A protein surface that mixes greasy side chains with exposed backbone and flexible charges sets a binder a double problem: it must cover the nonpolar parts closely without depriving the polar ones of partners. Such a site lay on the DUF1971 domain-containing protein of Pseudovibrio japonicus, approached here by an antibody Fv. All structures and outcomes below came from computer prediction, with nothing measured at the bench.

The target sequence: MPLLDLKLPDGVVKYSTTKEFSEGSFPKALERDHSTKPGVWGVLCVTSGSVVFHDVKLNETREIQTGEKQVILPETLHSARASKDARFFVEFYSANQEQPKGAAEEGA

The starting Fv: VH: EVQLVESGGGLVKPGGSLKLSCAASGFTYDNDPMSWVRQTPEKRLEWVAMIIEAFFLEYYPDSVKGRFTISRDNAKNTLYLQMSSLRSEDTAMYYCAREVNSEDKVYWGQGTLVTVSS VL: DIQMTQSPASQSASLGESVTITCLASQTINDDLAWYQQKPGKSPQLLIYAADNLADGVPSRFSGSGSGTKFSFKISSLQAEDFVSYYCQQYGTIVYTFGGGTKLEIK

The predicted pose of the binder on its target:
């Protein structure tokens, strides 16, 4: 399944948004393969430049351009690498039955 | 300037619990990883926990998964390591560490000693 | 997890000599390798990041090289303060691992 075709499932709601990152402020650890918690979807939102996103399970890579978004599946290994002029942020979504750990402390 | 000061180490019996603290200063909320790293009496270094608070991510090696929990109190700018079901092989000097990706630097505290012995 | 095999475990040398320490990764980590120095009673101190970049304030007698799975660390013209322990550390994956360390002893 192409990364472009991924979408949020019905019934998830946004519970947090990161601050905006640049290439220099994005944690280098997340440029390597990592995963999110069970039941947590992300949406990578690029506001300037581009971000190269790779999903290990799908074995798919997409360069996300300014103004585009990418759904990030829970539990799957993925990585992101930003261009020097990139600006981007991540929204987090879950089912509204229970908030993931740390959600109450995020001021987004 | 970043400063990291660990505390909470001590002597504990096998099967016991202990909570370590790392008081952090010189930075505010950020996206950089914070970690706990231990050094055994044999001088082996082992990473044991990482938190990336802005992304709600926590990572552990298999050796401590299910027994150790990393957390952070942003209001106090303090990192924690909750250790349970402690074993003799958990005896080590425990350091907290912070990666600063924009500067390609890693800051370390001075460590706190945990001894797990009968 | 990525295993880091560091050799030698110990090395004797004289002042002014050069030494080389190696680390082998069990899978490629590109250039995501750090070298640390640790003096007795102190926490580790970063010397080299990204395989071959000297950290700020580190003397030029220290150098690193390699990529992929094989990495080398060299100290040229050994000084008295260099006879301490050294560790490699991979950060090519989120699960960081260290080499077993090398203790450098004066001959």
């Amino acid at each position: 399944m192409p990364l472009l075709d991924l979408k949020l499932p019905d019934g998830v709601v946004k519970y947090s948004t990161t601050k905006e990152f640049s290439e220099g402020s994005f944690p280098k650890a997340l440029e390597r393969d990592h995963s999110t918690k069970p039941g947590v979807w992300g949406v990578l939102c690029v506001t300037s430049g581009s971000v190269v996103f790779h999903d290990v399970k799908l074995n798919e890579t997409r360069e996300i351009q300014t103004g585009e978004k990418q759904v990030i599946l829970p539990e799957t290994l993925h990585s992101a690498r930003a261009s020097k002029d990139a600006r981007f942020f991540v929204e987090f979504y879950s089912a509204n039955q229970e908030q993931p750990k740390g959600a109450a402390e995020e001021g987004a | 300037e970043v400063q990291l000061v660990e505390s909470g180490g001590g002597l504990v019996k096998p099967g016991g619990s202990l909570k370590l603290s790392c008081a952090a200063s010189g930075f505010t909320y950020d996206n950089d990883p914070m970690s706990w790293v231990r050094q055994t009496p044999e001088k082996r270094l082992e990473w044991v926990a990482m938190i990336i608070e802005a992304f709600f991510l926590e990572y552990y090696p298999d050796s401590v998964k299910g027994r150790f929990t990393i957390s952070r109190d942003n209001a106090k700018n303090t990192l924690y390591l909750q250790m349970s079901s402690l074993r003799s092989e958990d005896t080590a000097m425990y350091y907290c560490a912070r990666e600063v990706n924009s500067e390609d630097k890693v800051y370390w505290g001075q460590g706190t000693l945990v001894t797990v012995s009968s | 997890d990525i295993q880091m095999t560091q050799s030698p475990a110990s090395q004797s040398a004289s002042l002014g000599e050069s030494v080389t320490i190696t680390c082998l990764a069990s899978q490629t980590i590109n250039d995501d390798l750090a070298w640390y120095q640790q003096k007795p009673g102190k926490s580790p101190q970063l010397l080299i990041y990204a395989a071959d970049n000297l950290a700020d304030g580190v003397p030029s007698r220290f150098s690193g090289s390699g990529s992929g799975t094989k990495f080398s660390f060299k100290i040229s013209s050994l000084q008295a303060e260099d006879f301490v322990s050294y560790y490699c550390q991979q950060y090519g994956t989120i699960v960081y691992t260290f080499g077993g360390g090398t203790k450098l002893e004066i001959k």

Numbering runs sequentially along each chain; binder residues are marked VH or VL, and unmarked residues belong to the target. At the outset, VH CDR-H2 lay against a nonpolar patch around Phe21, Leu30 and Phe92, CDR-H3 met the backbone near Pro27, and VL reached Arg32. Each mutant was made from, and compared with, the best design so far, called the template.

The first mutant had valine in place of VH Asn31, a CDR-H1 residue that rested on Phe21 and Pro27. The predicted stability of the complex was essentially unchanged, and the template stayed. Valine touched Phe21 alone, suggesting that neither the amide nor its contact with Pro27 was essential.

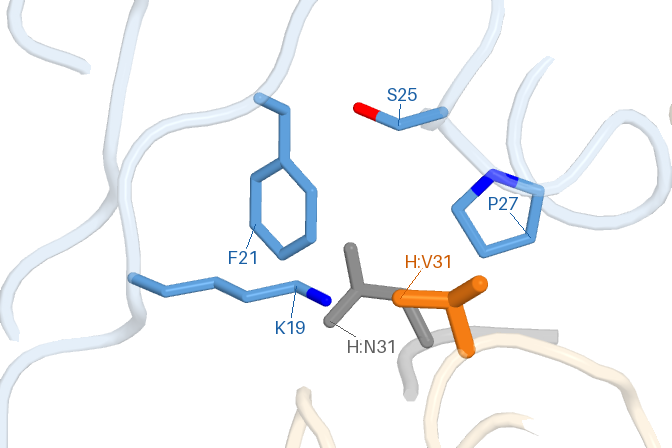
Valine in place of VH Asn31 near Phe21 and Pro27, with the old side chain gray, the new one orange and target residues blue. These views use one predicted model apiece and draw its polar contacts as dashes; some don't hold up in repeat predictions, and the text doesn't count them.

Serine in place of the same VH Asn31 offered Phe21 and Pro27 a smaller polar neighbor. This edit was predicted to stabilize the complex and entered the template. Serine, like valine, touched only Phe21, but the pose shifted and VH Phe55 gained contact with Thr18. The short side chain may have allowed the Fv to settle more closely.

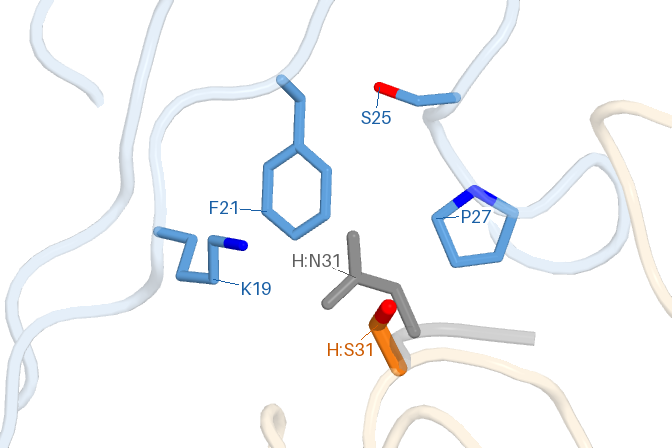
Serine in place of VH Asn31, shown with Lys19, Phe21, Ser25 and Pro27.

Threonine in place of VH Ser102 added a methyl group to a CDR-H3 residue that only grazed Gly24. No appreciable change in stability was predicted, so serine remained. Threonine leaned on Ser25, a peripheral contact that was apparently worth little.

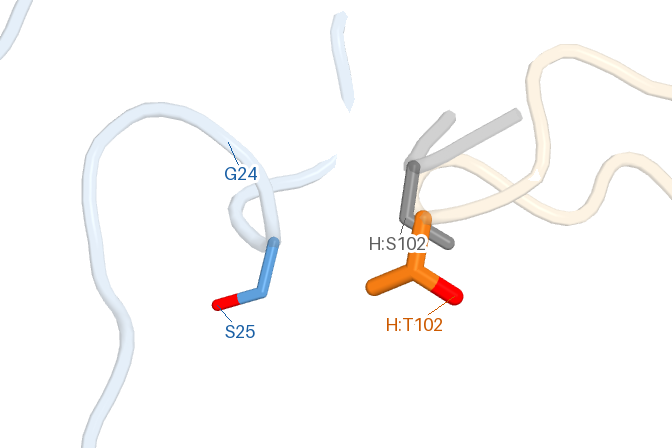
Threonine in place of VH Ser102, beside Gly24 and Ser25.

Isoleucine in place of VH Ser31 enlarged the side chain facing Phe21. A large destabilization was predicted, and the mutant was dropped. The Fv could no longer be placed with confidence. With serine favored and valine no better than asparagine, this position seemed to lack room for a longer branched group.

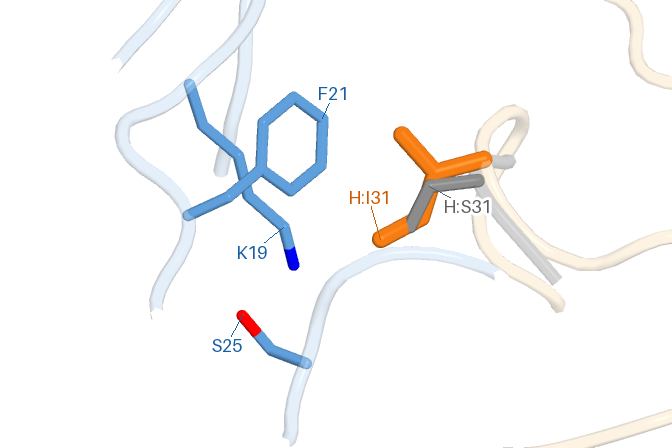
Isoleucine in place of VH Ser31, with Lys19, Phe21 and Ser25.

The next mutant combined tryptophan in place of VH Pro33, which lay on Pro27, with aspartate in place of VL Tyr91, whose backbone hydrogen-bonded to Arg32. The pair was predicted to destabilize the complex and was not kept. Tryptophan spread across Pro27, Lys28 and Ala29, aspartate formed a salt bridge with Arg32, and VH Asp30 paired with Lys19. However, VH Ser31 left Phe21 and VL Asp32 stopped packing against Arg32. The new contacts may have come at the expense of the existing fit, though neither edit could be blamed individually.

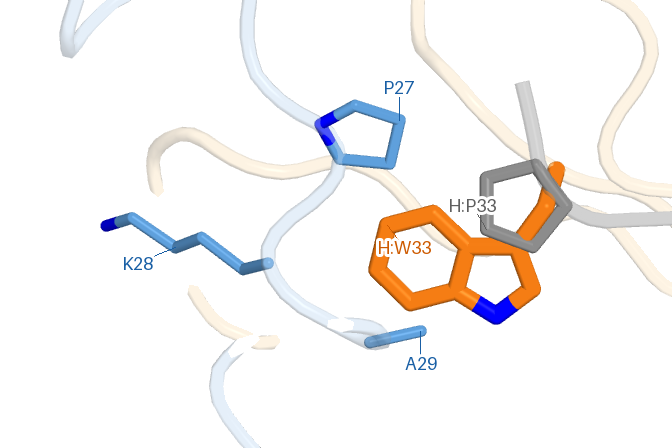
Tryptophan in place of VH Pro33, with Pro27, Lys28 and Ala29.

Aspartate in place of VL Gly92 put a negative charge in CDR-L3, where glycine had just brushed Arg32. The prediction was a less stable complex, and glycine was retained. A salt bridge to Arg32 did form, but the pose moved. VL Tyr91 lost its backbone hydrogen bond to that arginine, VL Asp32 its packing against it, and VH Asn101 its contact with Lys28. One ion pair probably could not repay these losses.

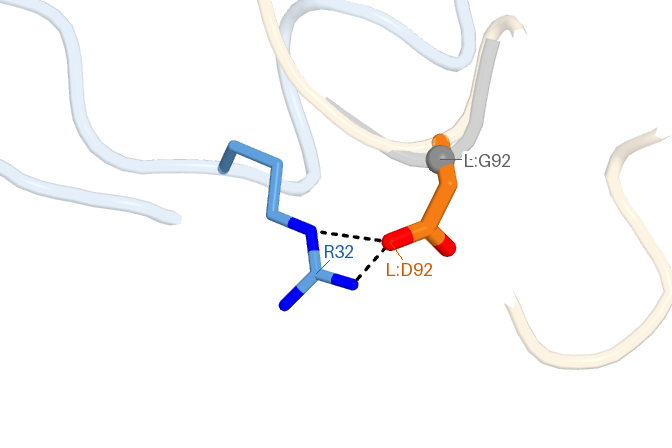
Aspartate in place of VL Gly92 near Arg32, with the old binder laid onto the new pose.

Valine in place of VH Ile52, which touched Leu30, was tried together with asparagine in place of VL Asp32, which packed against Arg32 and formed a salt bridge with it. Together they were predicted to destabilize the complex severely, and both were discarded. No reliable binding pose emerged. Shortening a nonpolar contact and neutralizing an ion pair were both plausible causes, and this mutant could not separate them.

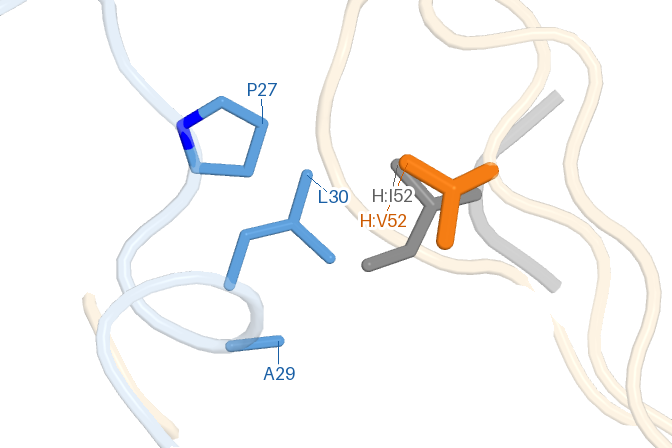
Valine in place of VH Ile52, with Pro27, Ala29 and Leu30.

Leucine in place of VH Phe55 removed a CDR-H2 ring that lay among Thr18, Phe21, Phe26, Pro27, Leu30, Val90 and Phe92. Predicted stability fell sharply, leaving the template as it was. The mutant's position on the target became uncertain. Leucine, although nonpolar, presumably could not fill this aromatic-lined pocket as the larger, flat ring had.

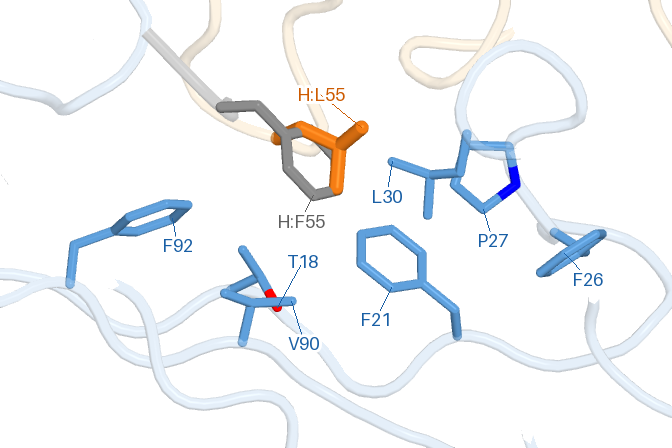
Leucine in place of VH Phe55, among Thr18, Phe21, Phe26, Pro27, Leu30, Val90 and Phe92.

Another mutant carried leucine in place of VH Phe56, which contacted Tyr15, Ser16 and Phe92, and histidine in place of VH Tyr59, which hydrogen-bonded to the backbone of Ser35. It was predicted to destabilize the complex and was set aside. Leucine kept Tyr15 and Phe92 but lost Ser16, histidine barely reached Ser35, and VH Asn101 lost Lys28. Thinner packing may have been responsible, although the share of each edit was unknown.

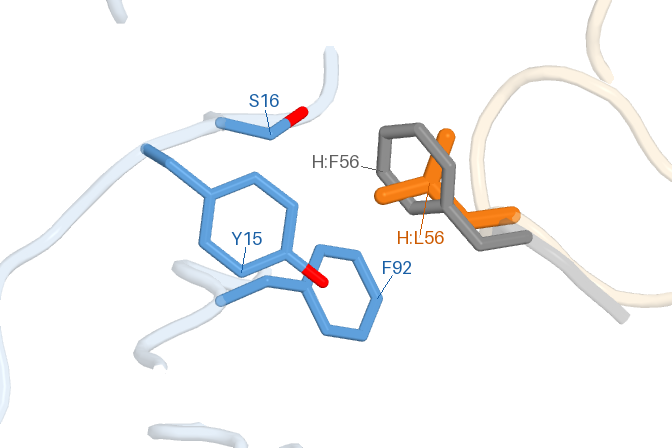
Leucine in place of VH Phe56, with Tyr15, Ser16 and Phe92.

Glutamine in place of VH Tyr59 then changed the partner of the Ser35 backbone on its own. The complex was predicted to be stabilized, and this mutant became the template. Glutamine made no lasting contact with the target, while VH Leu57 came to rest on His34 and VL Asp32 ceased packing against Arg32. The tyrosine's hydrogen bond was evidently dispensable. Removing its ring may have let the neighboring residues settle, but the contacts did not clearly explain the gain.

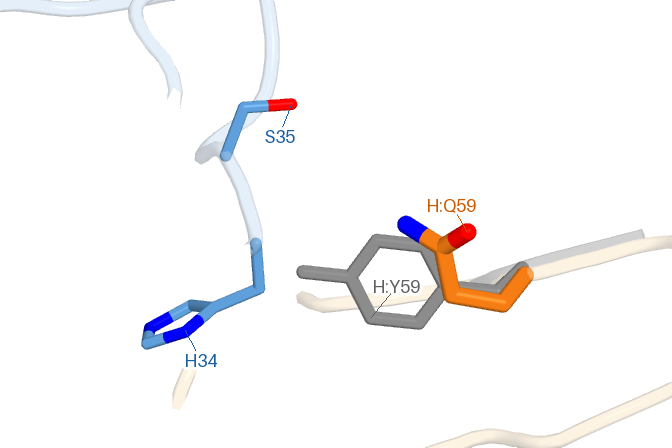
Glutamine in place of VH Tyr59, near His34 and Ser35.

Tyrosine in place of VH Phe56, still against Tyr15, Ser16 and Phe92, was paired with valine in place of VH Leu57, now against His34. A large stabilization was predicted, and both edits joined the template. In a shifted pose, tyrosine kept Tyr15 and Phe92 and added Lys37, Val40, Pro100 and Ala103. It also hydrogen-bonded to Ser16, and its backbone did so with that of Lys37. Valine only skimmed Leu30, His34 and Ser35. A ring with a polar tip plausibly suited this mixed surface, yet the smaller neighbor may have permitted the shift, so the credit belonged to the pair.

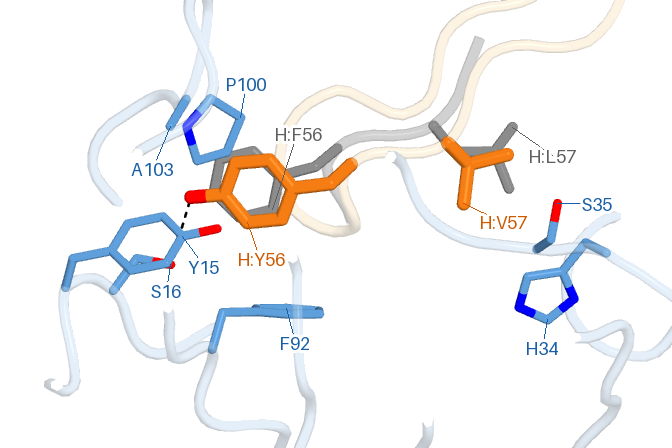
Tyrosine in place of VH Phe56 and valine in place of VH Leu57, with Tyr15, Ser16, His34, Ser35, Phe92, Pro100 and Ala103.

Aspartate in place of VH Asn101 altered a residue that lay on Pro27 and hydrogen-bonded to the backbone at Gly24 and Phe26. The edit was predicted to be about neutral and was not adopted. Aspartate stayed on Pro27, touched Lys28 and bonded to that residue's backbone instead. One set of polar contacts seemed to have been traded for another of similar value.

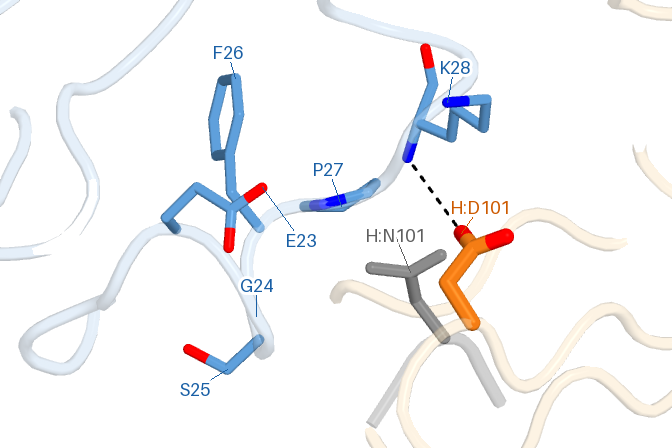
Aspartate in place of VH Asn101, beside the target stretch from Glu23 to Lys28.

Aspartate in place of VL Tyr96 removed a CDR-L3 ring that made only glancing contact with Ala29. This was predicted to destabilize the complex, so tyrosine stayed. Aspartate found no steady partner, VL Ile94 left Ala29, and VL Gly92 lost the backbone hydrogen bond it made to Arg32 in the template. VH Glu53 also drew near the like-charged Glu105. The ring may have served mainly to support its own loop.

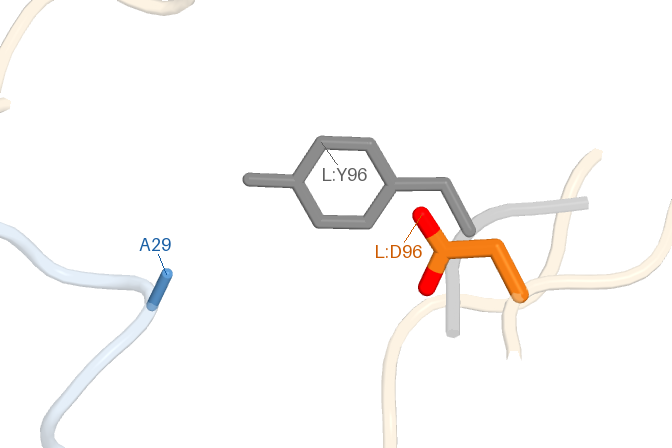
Aspartate in place of VL Tyr96, near Ala29.

Tryptophan in place of VH Phe55 enlarged the ring in the pocket running from Thr18 and Phe21 to Val90 and Phe92. The mutant was rejected, with a complex predicted to be much less stable. Tryptophan kept most of the pocket contacts but lost Thr18 and Phe92, and the bond from VL Gly92 to Arg32 disappeared. The indole was probably too bulky to seat in the same way.

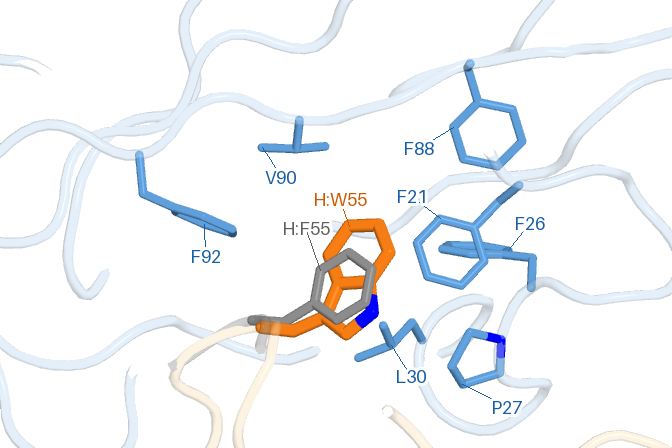
Tryptophan in place of VH Phe55, with Phe21, Phe26, Pro27, Leu30, Phe88, Val90 and Phe92.

Threonine in place of VL Ile94 made the residue covering Ala29 smaller and more polar. Destabilization was predicted, and isoleucine was kept. Threonine lightly touched Ala29, Asp33 and His34, while VL Gly92 lost its bond to Arg32. Firm nonpolar contact with the alanine likely helped to hold CDR-L3 in position.

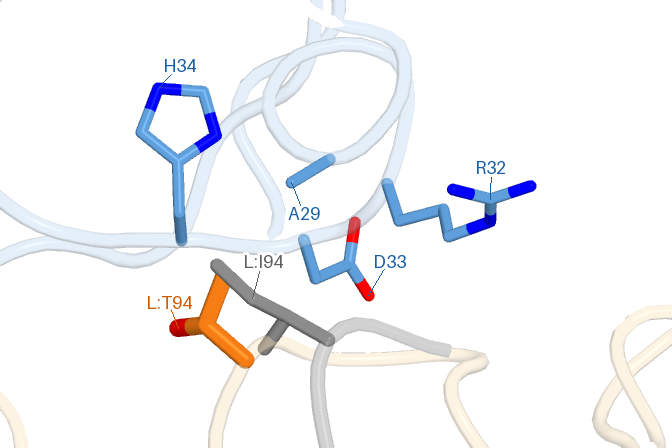
Threonine in place of VL Ile94, with Ala29, Arg32, Asp33 and His34.

Lysine in place of VL Thr93 introduced a positive charge where threonine had grazed Arg32. It was predicted to destabilize the complex greatly and was not carried forward. Lysine made no persistent contact. The hydrogen bonds from VL Gly92 to Arg32 and from VH Asn101 to Gly24 and Phe26 were lost, despite new VH contacts with Ser16, Ala29 and Ser35. Repulsion from the arginine may have disturbed the interface.

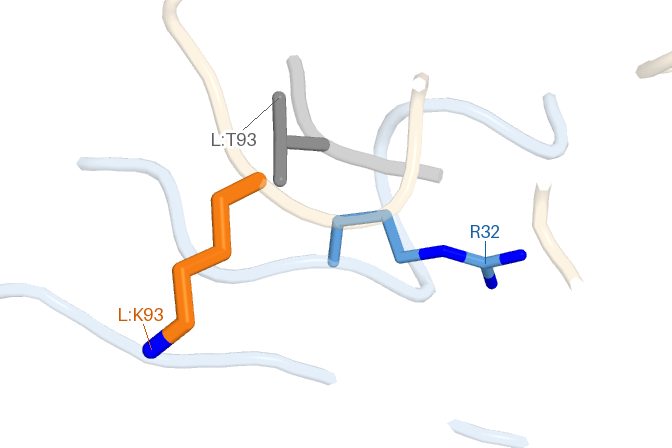
Lysine in place of VL Thr93, near Arg32.

Tyrosine in place of VH Phe55 added a hydroxyl to the ring enclosed by Phe21, Phe26, Val90 and their neighbors. A steep loss of stability was predicted, and phenylalanine remained. Tyrosine lost Phe26 and Val90, and although VH Gln59 bonded to Ser35, the contacts of VH Ser31, VL Gly92 and VL Ile94 gave way. Like the leucine and tryptophan results, this suggested a nonpolar pocket closely matched to phenylalanine, with no room or partner for a hydroxyl.

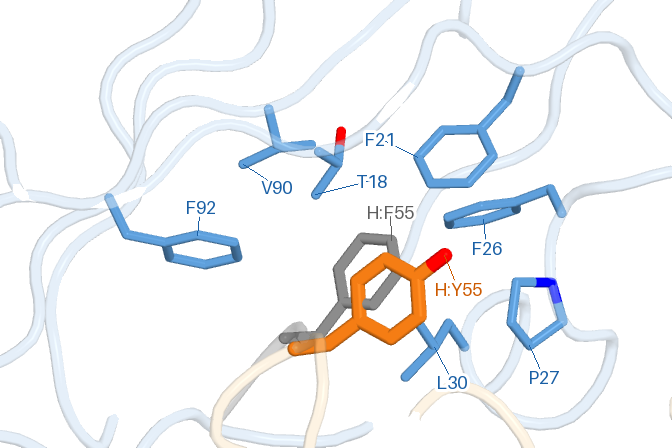
Tyrosine in place of VH Phe55, among Thr18, Phe21, Phe26, Pro27, Leu30, Val90 and Phe92.

The best design overall carried VH Ser31, Tyr56, Val57 and Gln59, with VL unchanged. Its interface was modelled with confidence, and its complex was predicted to be far more stable than the starting one.

Its sequence: VH: EVQLVESGGGLVKPGGSLKLSCAASGFTYDSDPMSWVRQTPEKRLEWVAMIIEAFYVEQYPDSVKGRFTISRDNAKNTLYLQMSSLRSEDTAMYYCAREVNSEDKVYWGQGTLVTVSS VL: DIQMTQSPASQSASLGESVTITCLASQTINDDLAWYQQKPGKSPQLLIYAADNLADGVPSRFSGSGSGTKFSFKISSLQAEDFVSYYCQQYGTIVYTFGGGTKLEIK

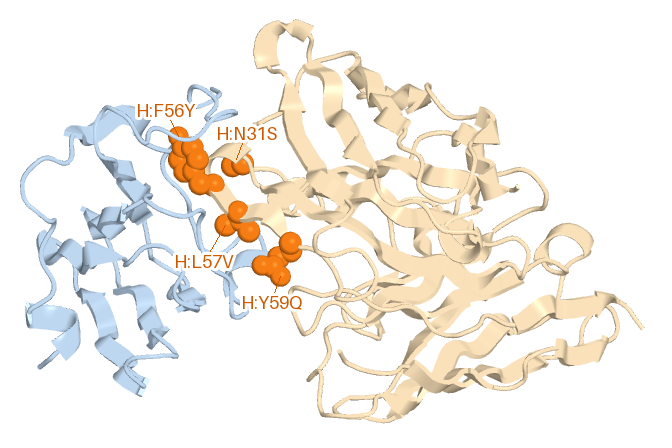
The whole final complex, with the target pale blue, the binder pale orange and the side chains that differ from the start as orange spheres.

The predictions favored an interface centered on CDR-H2. VH 55 called for phenylalanine in the nonpolar pocket, while tyrosine at VH 56, tested together with valine at VH 57, offered packing and hydrogen bonds around Tyr15, Ser16 and Lys37. Serine was preferred at VH 31, glutamine at VH 59, and either asparagine or aspartate served at VH 101 against the target backbone. On VL, the predictions favored keeping Ile94 on Ala29, the ring of Tyr96, and Gly92 for its backbone bond to Arg32. VH Ile52 and VL Asp32 also seemed worth keeping, though they were only changed together. They disfavored bulk at VH 31, a smaller, larger or more polar group at VH 55, and added charge of either sign in CDR-L3, even where it made a salt bridge.